Substitutions in an antibody Fv against the toxin RelE

The target was the bacterial addiction module toxin RelE.

Target sequence: MRIIARSTLREFWQLHADAEQPLKAWFQDVRNLKWTSPADIKAIYANASILPNNRVVFNIKGNNYRIIVHVRYDLGIVFIRFVGTHQEYDNIEATTI

Starting Fv, numbered sequentially along each chain: VH: EVQLVQSGAEVKKPGSSVKVSCKASGGTFSNYIVSWVRQAPGQGLEWMGGYNSLIGIINYAQKFQGRVTITADESTSTAYMELSSLRSEDTAVYYCARLPRSSFLGIITPDSLIDYWGQGTLVTVSS VL: DIQMTQSPSSLSASVGDRVTITCRASQSDISEFNWYQQKPGKAPKLLIYDDILLQSGVPSRFSGSGSGTDFTLTISSLQPEDFATYYCQQVSDKTHTFGQGTKLEIK

The predicted pose of the binder on its target:
Amino acid sequence: MRIIARSTLREFWQLHADAEQPLKAWFQDVRNLKWTSPADIKAIYANASILPNNRVVFNIKGNNYRIIVHVRYDLGIVFIRFVGTHQEYDNIEATTI
Amino acid sequence: EVQLVQSGAEVKKPGSSVKVSCKASGGTFSNYIVSWVRQAPGQGLEWMGGYNSLIGIINYAQKFQGRVTITADESTSTAYMELSSLRSEDTAVYYCARLPRSSFLGIITPDSLIDYWGQGTLVTVSS
Amino acid sequence: DIQMTQSPSSLSASVGDRVTITCRASQSDISEFNWYQQKPGKAPKLLIYDDILLQSGVPSRFSGSGSGTDFTLTISSLQPEDFATYYCQQVSDKTHTFGQGTKLEIK
Repeated sequence: MRIIARSTLREFWQLHADAEQPLKAWFQDVRNLKWTSPADIKAIYANASILPNNRVVFNIKGNNYRIIVHVRYDLGIVFIRFVGTHQEYDNIEATTI
Repeated sequence: EVQLVQSGAEVKKPGSSVKVSCKASGGTFSNYIVSWVRQAPGQGLEWMGGYNSLIGIINYAQKFQGRVTITADESTSTAYMELSSLRSEDTAVYYCARLPRSSFLGIITPDSLIDYWGQGTLVTVSS
Repeated sequence: DIQMTQSPSSLSASVGDRVTITCRASQSDISEFNWYQQKPGKAPKLLIYDDILLQSGVPSRFSGSGSGTDFTLTISSLQPEDFATYYCQQVSDKTHTFGQGTKLEIK
């Protein structure tokens, strides 16, 4: 999958140093995967949440951090809509972000 | 409406310094990258340095390291670039720009996805 | 600093032509690639950000492509108002380096 935007991850781990290696690992894994449906994601990321409007929520470093993406399966693109702490996630609408 | 308004044109002697101001009206530099870019007559764009207010870091292009100082005053929404030890080849138009950013740590308004550029400041270095 | 090699340095084309401009980065770091248009006497204007995303108000004849170190700006059907100089830019955590520019002249 192509991932947009890489700088969003980098800016986050510059503020949260313990997220750097988990986010780099997530980025490398997703970059090397091909997703055609939500089932492809759940097959590898059993703890990912599949949401309406092609949104997916990933847990990073256990429950510490979350990524919300918008997946365009037709384009092979993953748009990063949010990266933050669990607490920051509770204040957003994942299906519309 | 966000506007970046730069200080006026300046004529400087070799060996002196210049300080260009860039004021954001109708907006802010907070949580954005402010970039300083120059363009000599008939030449391309040259990045000088930038201030990432989201993470509080200033970076300079290697060519200008030691001669350029970038500062900001958040209370007045004004960014500054000072270039010292001026030479004739420093004659250029100097731009400030606020780069767009994607959603991060919160809701970003539509104007946060727009790049804003100052009008440019001509600095002429001549004896 | 990451070096950006942009080509060609100048280009002449006719209205309706397909135009491509290329840019190569010296490193395949985690960075974003942008494309700018600059008309004489004006500040640069962002066209493409994050490699492929079209900026608001930019006509759909403009597109970005590429990944890693090799990036391309394409104008699918050149219009008279597209006479300008075009710049690529990489944005990493440290530097925001520009290419040398491509001057596009309309025949």

Every structure and every effect on binding described here was predicted by computation rather than measured.

The first mutant combined VH S103→R with VL E32→Q, and the calculation disfavored it relative to the start. Both substitutions moved the loops toward positive charge, but neither Fv could be placed reliably on RelE, so no contact explained the result. The start remained the running best.

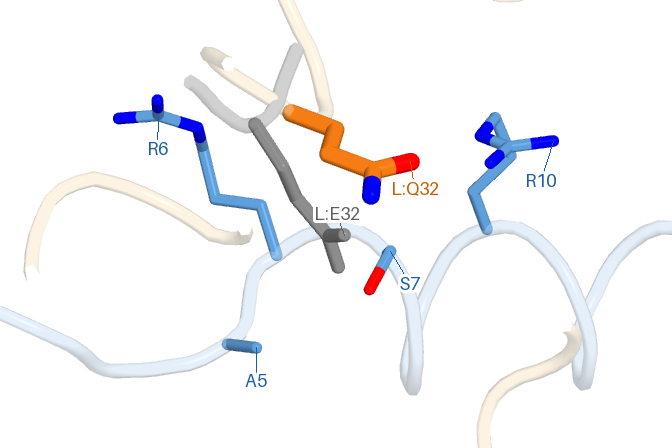
VL E32→Q near RelE A5, R6, S7 and R10, with the old side chain in gray, the new one in orange and target residues in blue. Each close-up shows one of several predicted models, with close polar atoms joined by dashes; the text goes by what most predictions agree on, which may be fewer bonds.

With VH L105→R and VH S112→D, predicted binding was weaker than for the start. CDR-H3 gained opposite charges and lost a hydrophobic side chain, and the binding geometry remained uncertain.

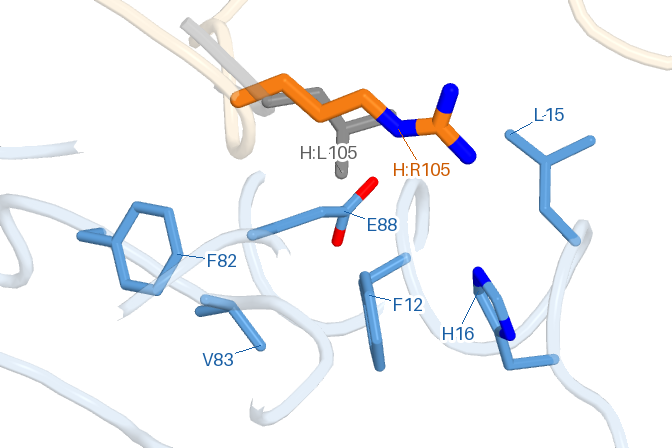
VH L105→R with RelE F12, L15, H16, F82, V83 and E88.

Pairing VH S103→E with VL L53→V reduced predicted binding. Both charges had now been tried at VH 103, but each came with another substitution and without a dependable pose, so that position could not be blamed.

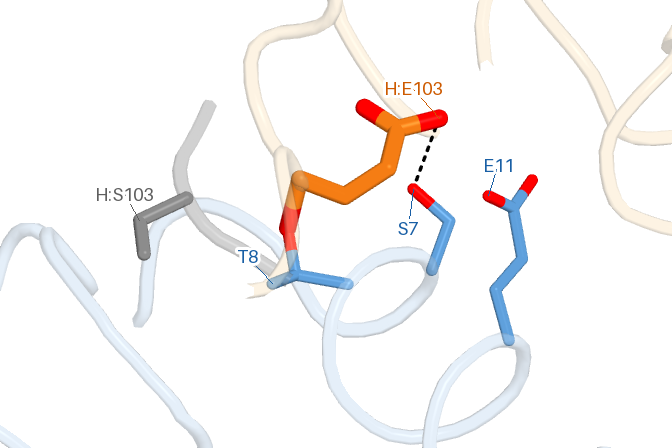
VH S103→E near RelE S7, T8 and E11, with the old binder laid onto the new pose.

VH L54→E together with VL D93→W was disfavored. An acid entered CDR-H2 and a bulky aromatic replaced an acid in CDR-L3, without settling where the Fv sat.

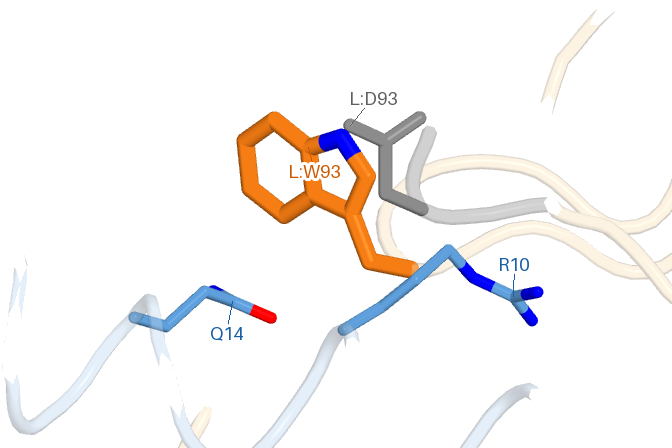
VL D93→W beside RelE R10 and Q14.

For the combination of VH I33→N, L54→P and F104→D, predicted binding was weaker. Each VH CDR lost a large hydrophobic side chain, the kind that often anchors an interface, though the model was too uncertain to confirm that explanation.

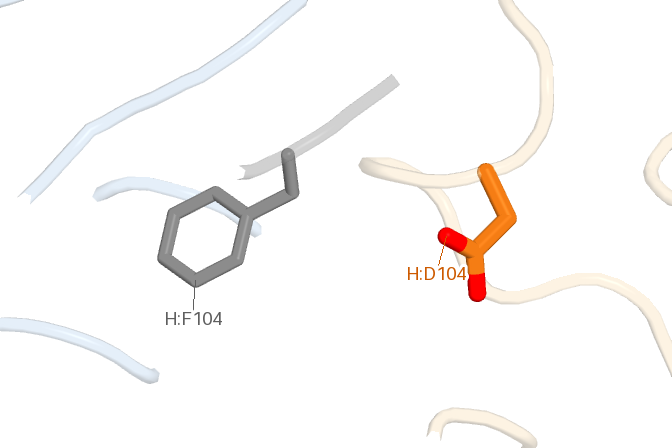
VH F104→D, with the old binder laid onto the new pose and no RelE residue close enough to draw.

The next mutant carried VH Y32→H, S103→G and D115→E, and its predicted binding was reduced. Glycine may have made CDR-H3 more flexible, but there were no trustworthy contacts to interpret.

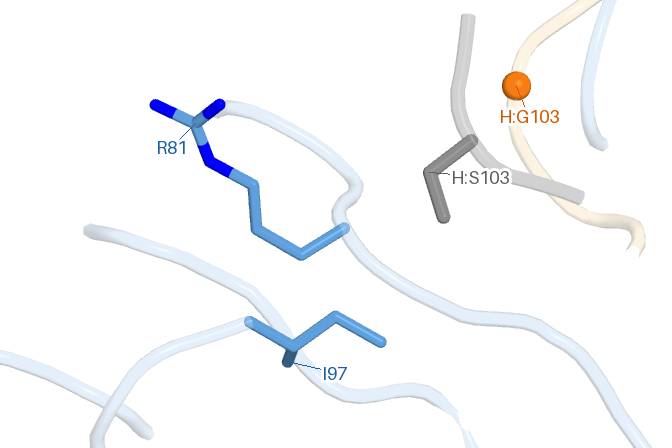
VH S103→G with RelE R81 and I97.

VH F104→L, VL D50→I and VL V91→Y were tried together and were disfavored by the calculation. CDR-H3 lost an aromatic ring, CDR-L2 lost a charge and CDR-L3 gained a ring, and the complex stayed poorly defined.

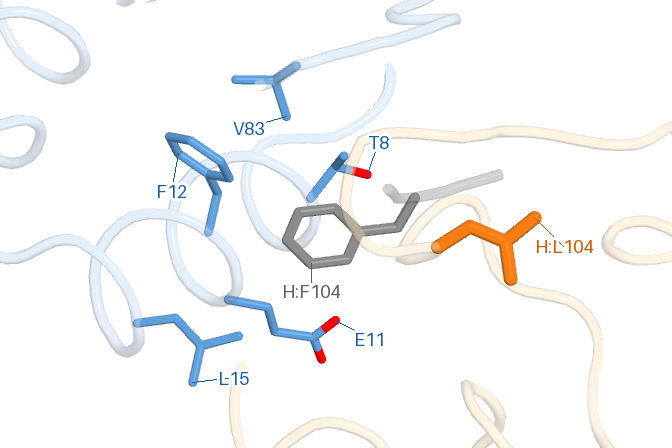
VH F104→L among RelE T8, E11, F12, L15 and V83.

VH I55→P with VL I52→V gave weaker predicted binding. Isoleucines in CDR-H2 and CDR-L2 gave way to smaller residues, again with no reliable structure to show why that mattered.

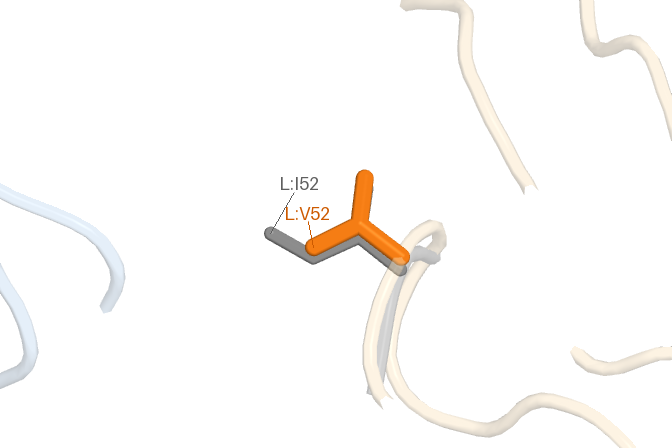
VL I52→V, with the old binder superposed on the new pose and no RelE residue within drawing range.

VH V34→L, VH L105→F and VL V91→I together reduced predicted binding. Enlarging these hydrophobic side chains did not establish a binding mode. The start was still the running best, with no substitution carried forward.

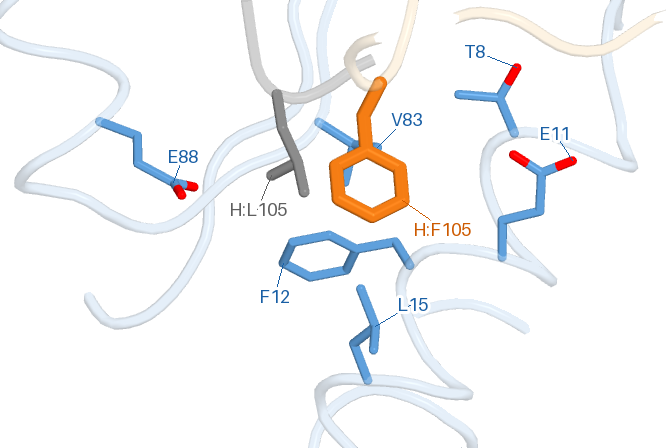
VH L105→F with RelE T8, E11, F12, L15, V83 and E88.

The single substitution VL S31→D improved predicted binding and became the running best. With serine in this CDR-L1 position the Fv had no convincing placement, whereas with aspartate it did. VL D31 formed salt bridges with RelE R6 and R10 and lay against RelE S7 and R10. Arginines four residues apart project from the same face of a helix, so a carboxylate can reach both, which probably helped fix the Fv in place. Because it came alone, this substitution could be credited with the gain.

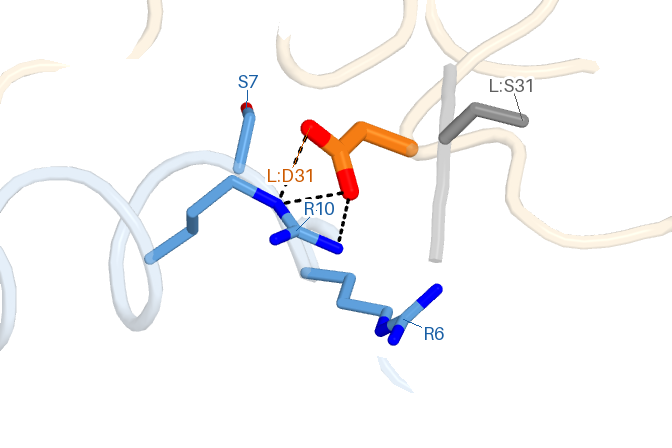
VL S31→D beside RelE R6, S7 and R10.

On that background, VL D29→T, F33→L and S92→G were favored by the calculation, and all were kept. The contacts did not explain why. VL D29 had formed salt bridges with RelE R6 and R10, which threonine only grazed, and VL D93 lost its hydrogen bond to RelE Q14. VL positions 33 and 92 made no lasting contact with the target before or after. Perhaps VL D31 made a second nearby acid dispensable while the other substitutions adjusted loop shape.

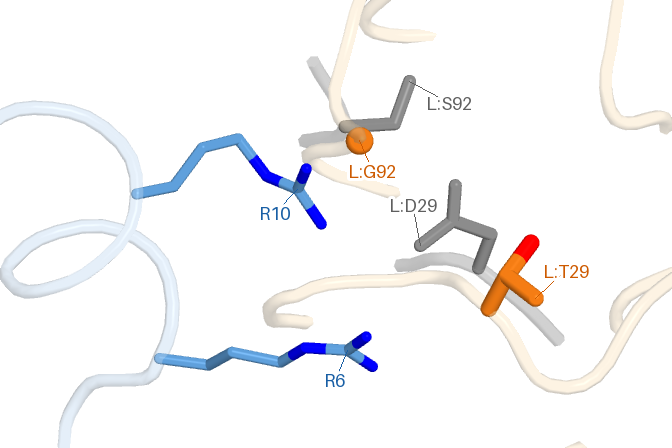
VL D29→T and VL S92→G with RelE R6 and R10.

Adding VH S102→N, VH S112→D and VL D50→F made predicted binding stronger, and this mutant became the running best. In CDR-H3, VH S102 had only brushed RelE T8. Asparagine hydrogen-bonded to T8 through both side chain and backbone, and also to the backbone of RelE I4 and I80. In CDR-L2, VL D50 had rested against RelE I4, while phenylalanine covered both I4 and A5, plausibly a better match for that nonpolar patch. VH 112 had no stable contact with RelE as either residue.

Elsewhere, the VL G92 backbone gained a hydrogen bond to RelE R10. VH I55 came away from RelE Q14, and the salt bridges from VH R101 to RelE E11 and from VL D31 to RelE R6 were lost. The net gain could not be assigned to any one substitution.

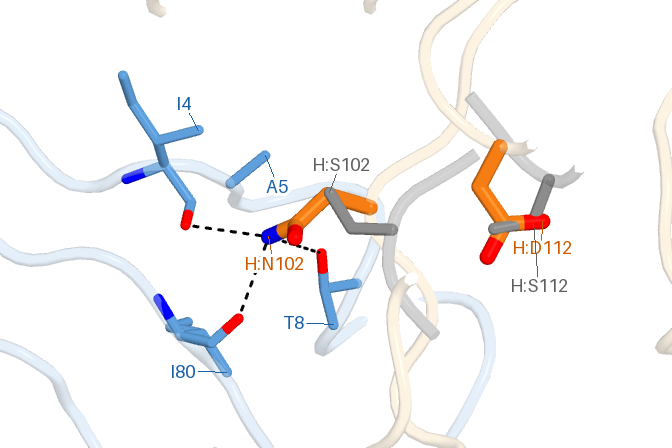
VH S102→N and VH S112→D with RelE I4, A5, T8 and I80.

VH N52→S left predicted binding essentially unchanged and was not kept. The CDR-H2 asparagine had hydrogen-bonded to RelE E11, whereas the shorter serine held no steady contact. Meanwhile VL D31 regained its salt bridges with RelE R6 and R10 and its packing against S7. VL E32 lost its packing and hydrogen bond with RelE S7, and VL G92 its bond to R10. These gains and losses may have roughly cancelled.

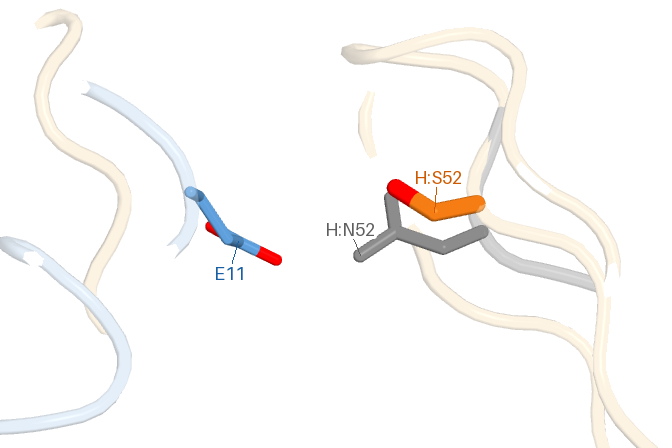
VH N52→S beside RelE E11.

With VL D31→E and VL D51→L, predicted binding was about the same, and the running best stood. In that design VL D31 paired with RelE R31, and glutamate preserved the salt bridge. VL D51 had formed a salt bridge with RelE R2, which leucine scarcely reached. That bridge was apparently dispensable, unless the longer acid at VL 31 made up for it.

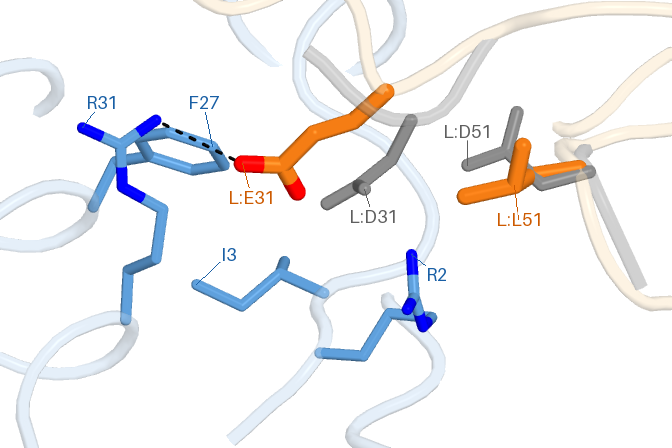
VL D31→E and VL D51→L with RelE R2, I3, F27 and R31.

VH N102→S combined with VH I107→K was favored by the calculation and became the running best. The restored serine kept a hydrogen bond to RelE T8 but gave up the other bonds asparagine had made. VH I107 had made no persistent contact, and lysine only skimmed RelE I97. Elsewhere VH I55 returned to RelE Q14, and VL D31 recovered its salt bridge with R6 and its packing against S7. VL E32 lost its packing on RelE S7 and its bond to that residue's backbone, and VL G92 lost its bond to R10. The asparagine's extra hydrogen bonds were evidently not required here. The gain may have come from the wider rearrangement, and neither substitution was tested alone.

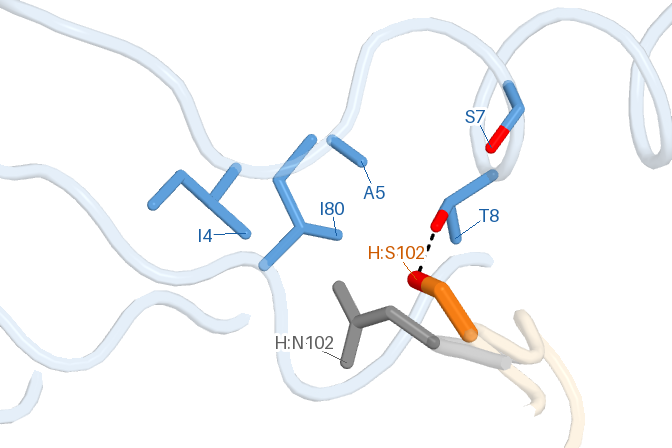
VH N102→S with RelE I4, A5, S7, T8 and I80.

For the mutant carrying VH I33→P, VH I114→R and VL F50→D, predicted binding was far weaker, and it was discarded. The Fv no longer had a well-defined position on RelE. Beforehand, VL F50 had covered RelE I4 and A5, VH I33 had lightly touched RelE E11, and VH I114 had made no steady contact. Losing the ring may have hurt, but earlier designs had docked convincingly with aspartate at VL 50. Proline in CDR-H1 or arginine near the base of CDR-H3 may therefore have contributed by distorting the loops.

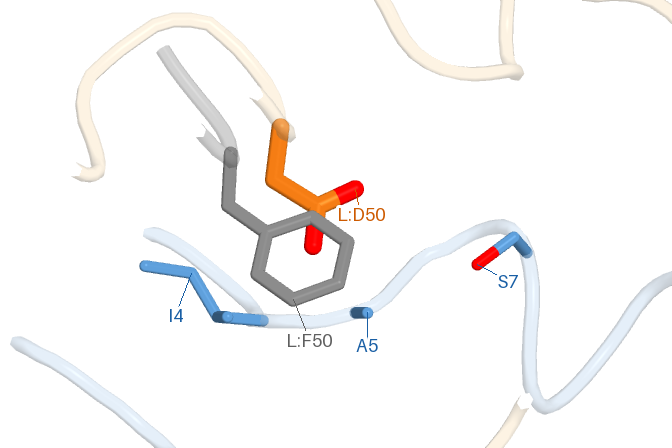
VL F50→D near RelE I4, A5 and S7.

The best design overall carried VH I107→K and S112→D, with VL D29→T, S31→D, F33→L, D50→F and S92→G. Its predicted binding was far stronger than that of the start, and its interface was modelled with confidence.

Final Fv: VH: EVQLVQSGAEVKKPGSSVKVSCKASGGTFSNYIVSWVRQAPGQGLEWMGGYNSLIGIINYAQKFQGRVTITADESTSTAYMELSSLRSEDTAVYYCARLPRSSFLGKITPDDLIDYWGQGTLVTVSS VL: DIQMTQSPSSLSASVGDRVTITCRASQSTIDELNWYQQKPGKAPKLLIYFDILLQSGVPSRFSGSGSGTDFTLTISSLQPEDFATYYCQQVGDKTHTFGQGTKLEIK

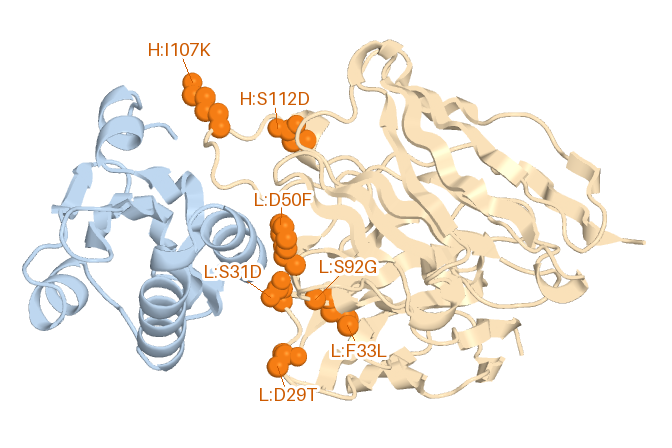
The whole final complex, with RelE in pale blue, the Fv in pale orange and the side chains that differ from the start as orange spheres.

Taken together, the predictions favored an acid at VL 31 facing the helical arginines R6 and R10 of RelE. Aspartate there was the only gain traced to a single substitution, and glutamate appeared tolerated in a paired change. Nearby, VL E32 hydrogen-bonded to RelE S7 and VL D93 lay against R10. Along the target's strands, the favored design offered hydrophobic CDR-L2 side chains, with VL F50 on RelE I4 and the adjoining A5, VL I52 on R2 and I4, and VL L53 on I4 and F79. VL D51 and the backbone of VL G66 supplied polar partners for RelE R2.

In VH, the favored design set the aromatic F104 against RelE E11, F12, L15 and V83, with a backbone-to-backbone hydrogen bond to V83. VH I55 covered RelE E11, Q14 and L15, VH I57 met Q14, and a small polar serine at VH 102 sufficed for RelE T8. The bonds from VH N52 to RelE E11 and from VL D51 to R2 seemed more negotiable.

The calculation disfavored every mutant that shrank or charged VH F104, VH I55, VL I52 or VL L53, although those changes always came with others and before any reliable pose existed. The clearest thing to avoid was the combination of proline at VH 33, arginine at VH 114 and aspartate in place of the ring at VL 50.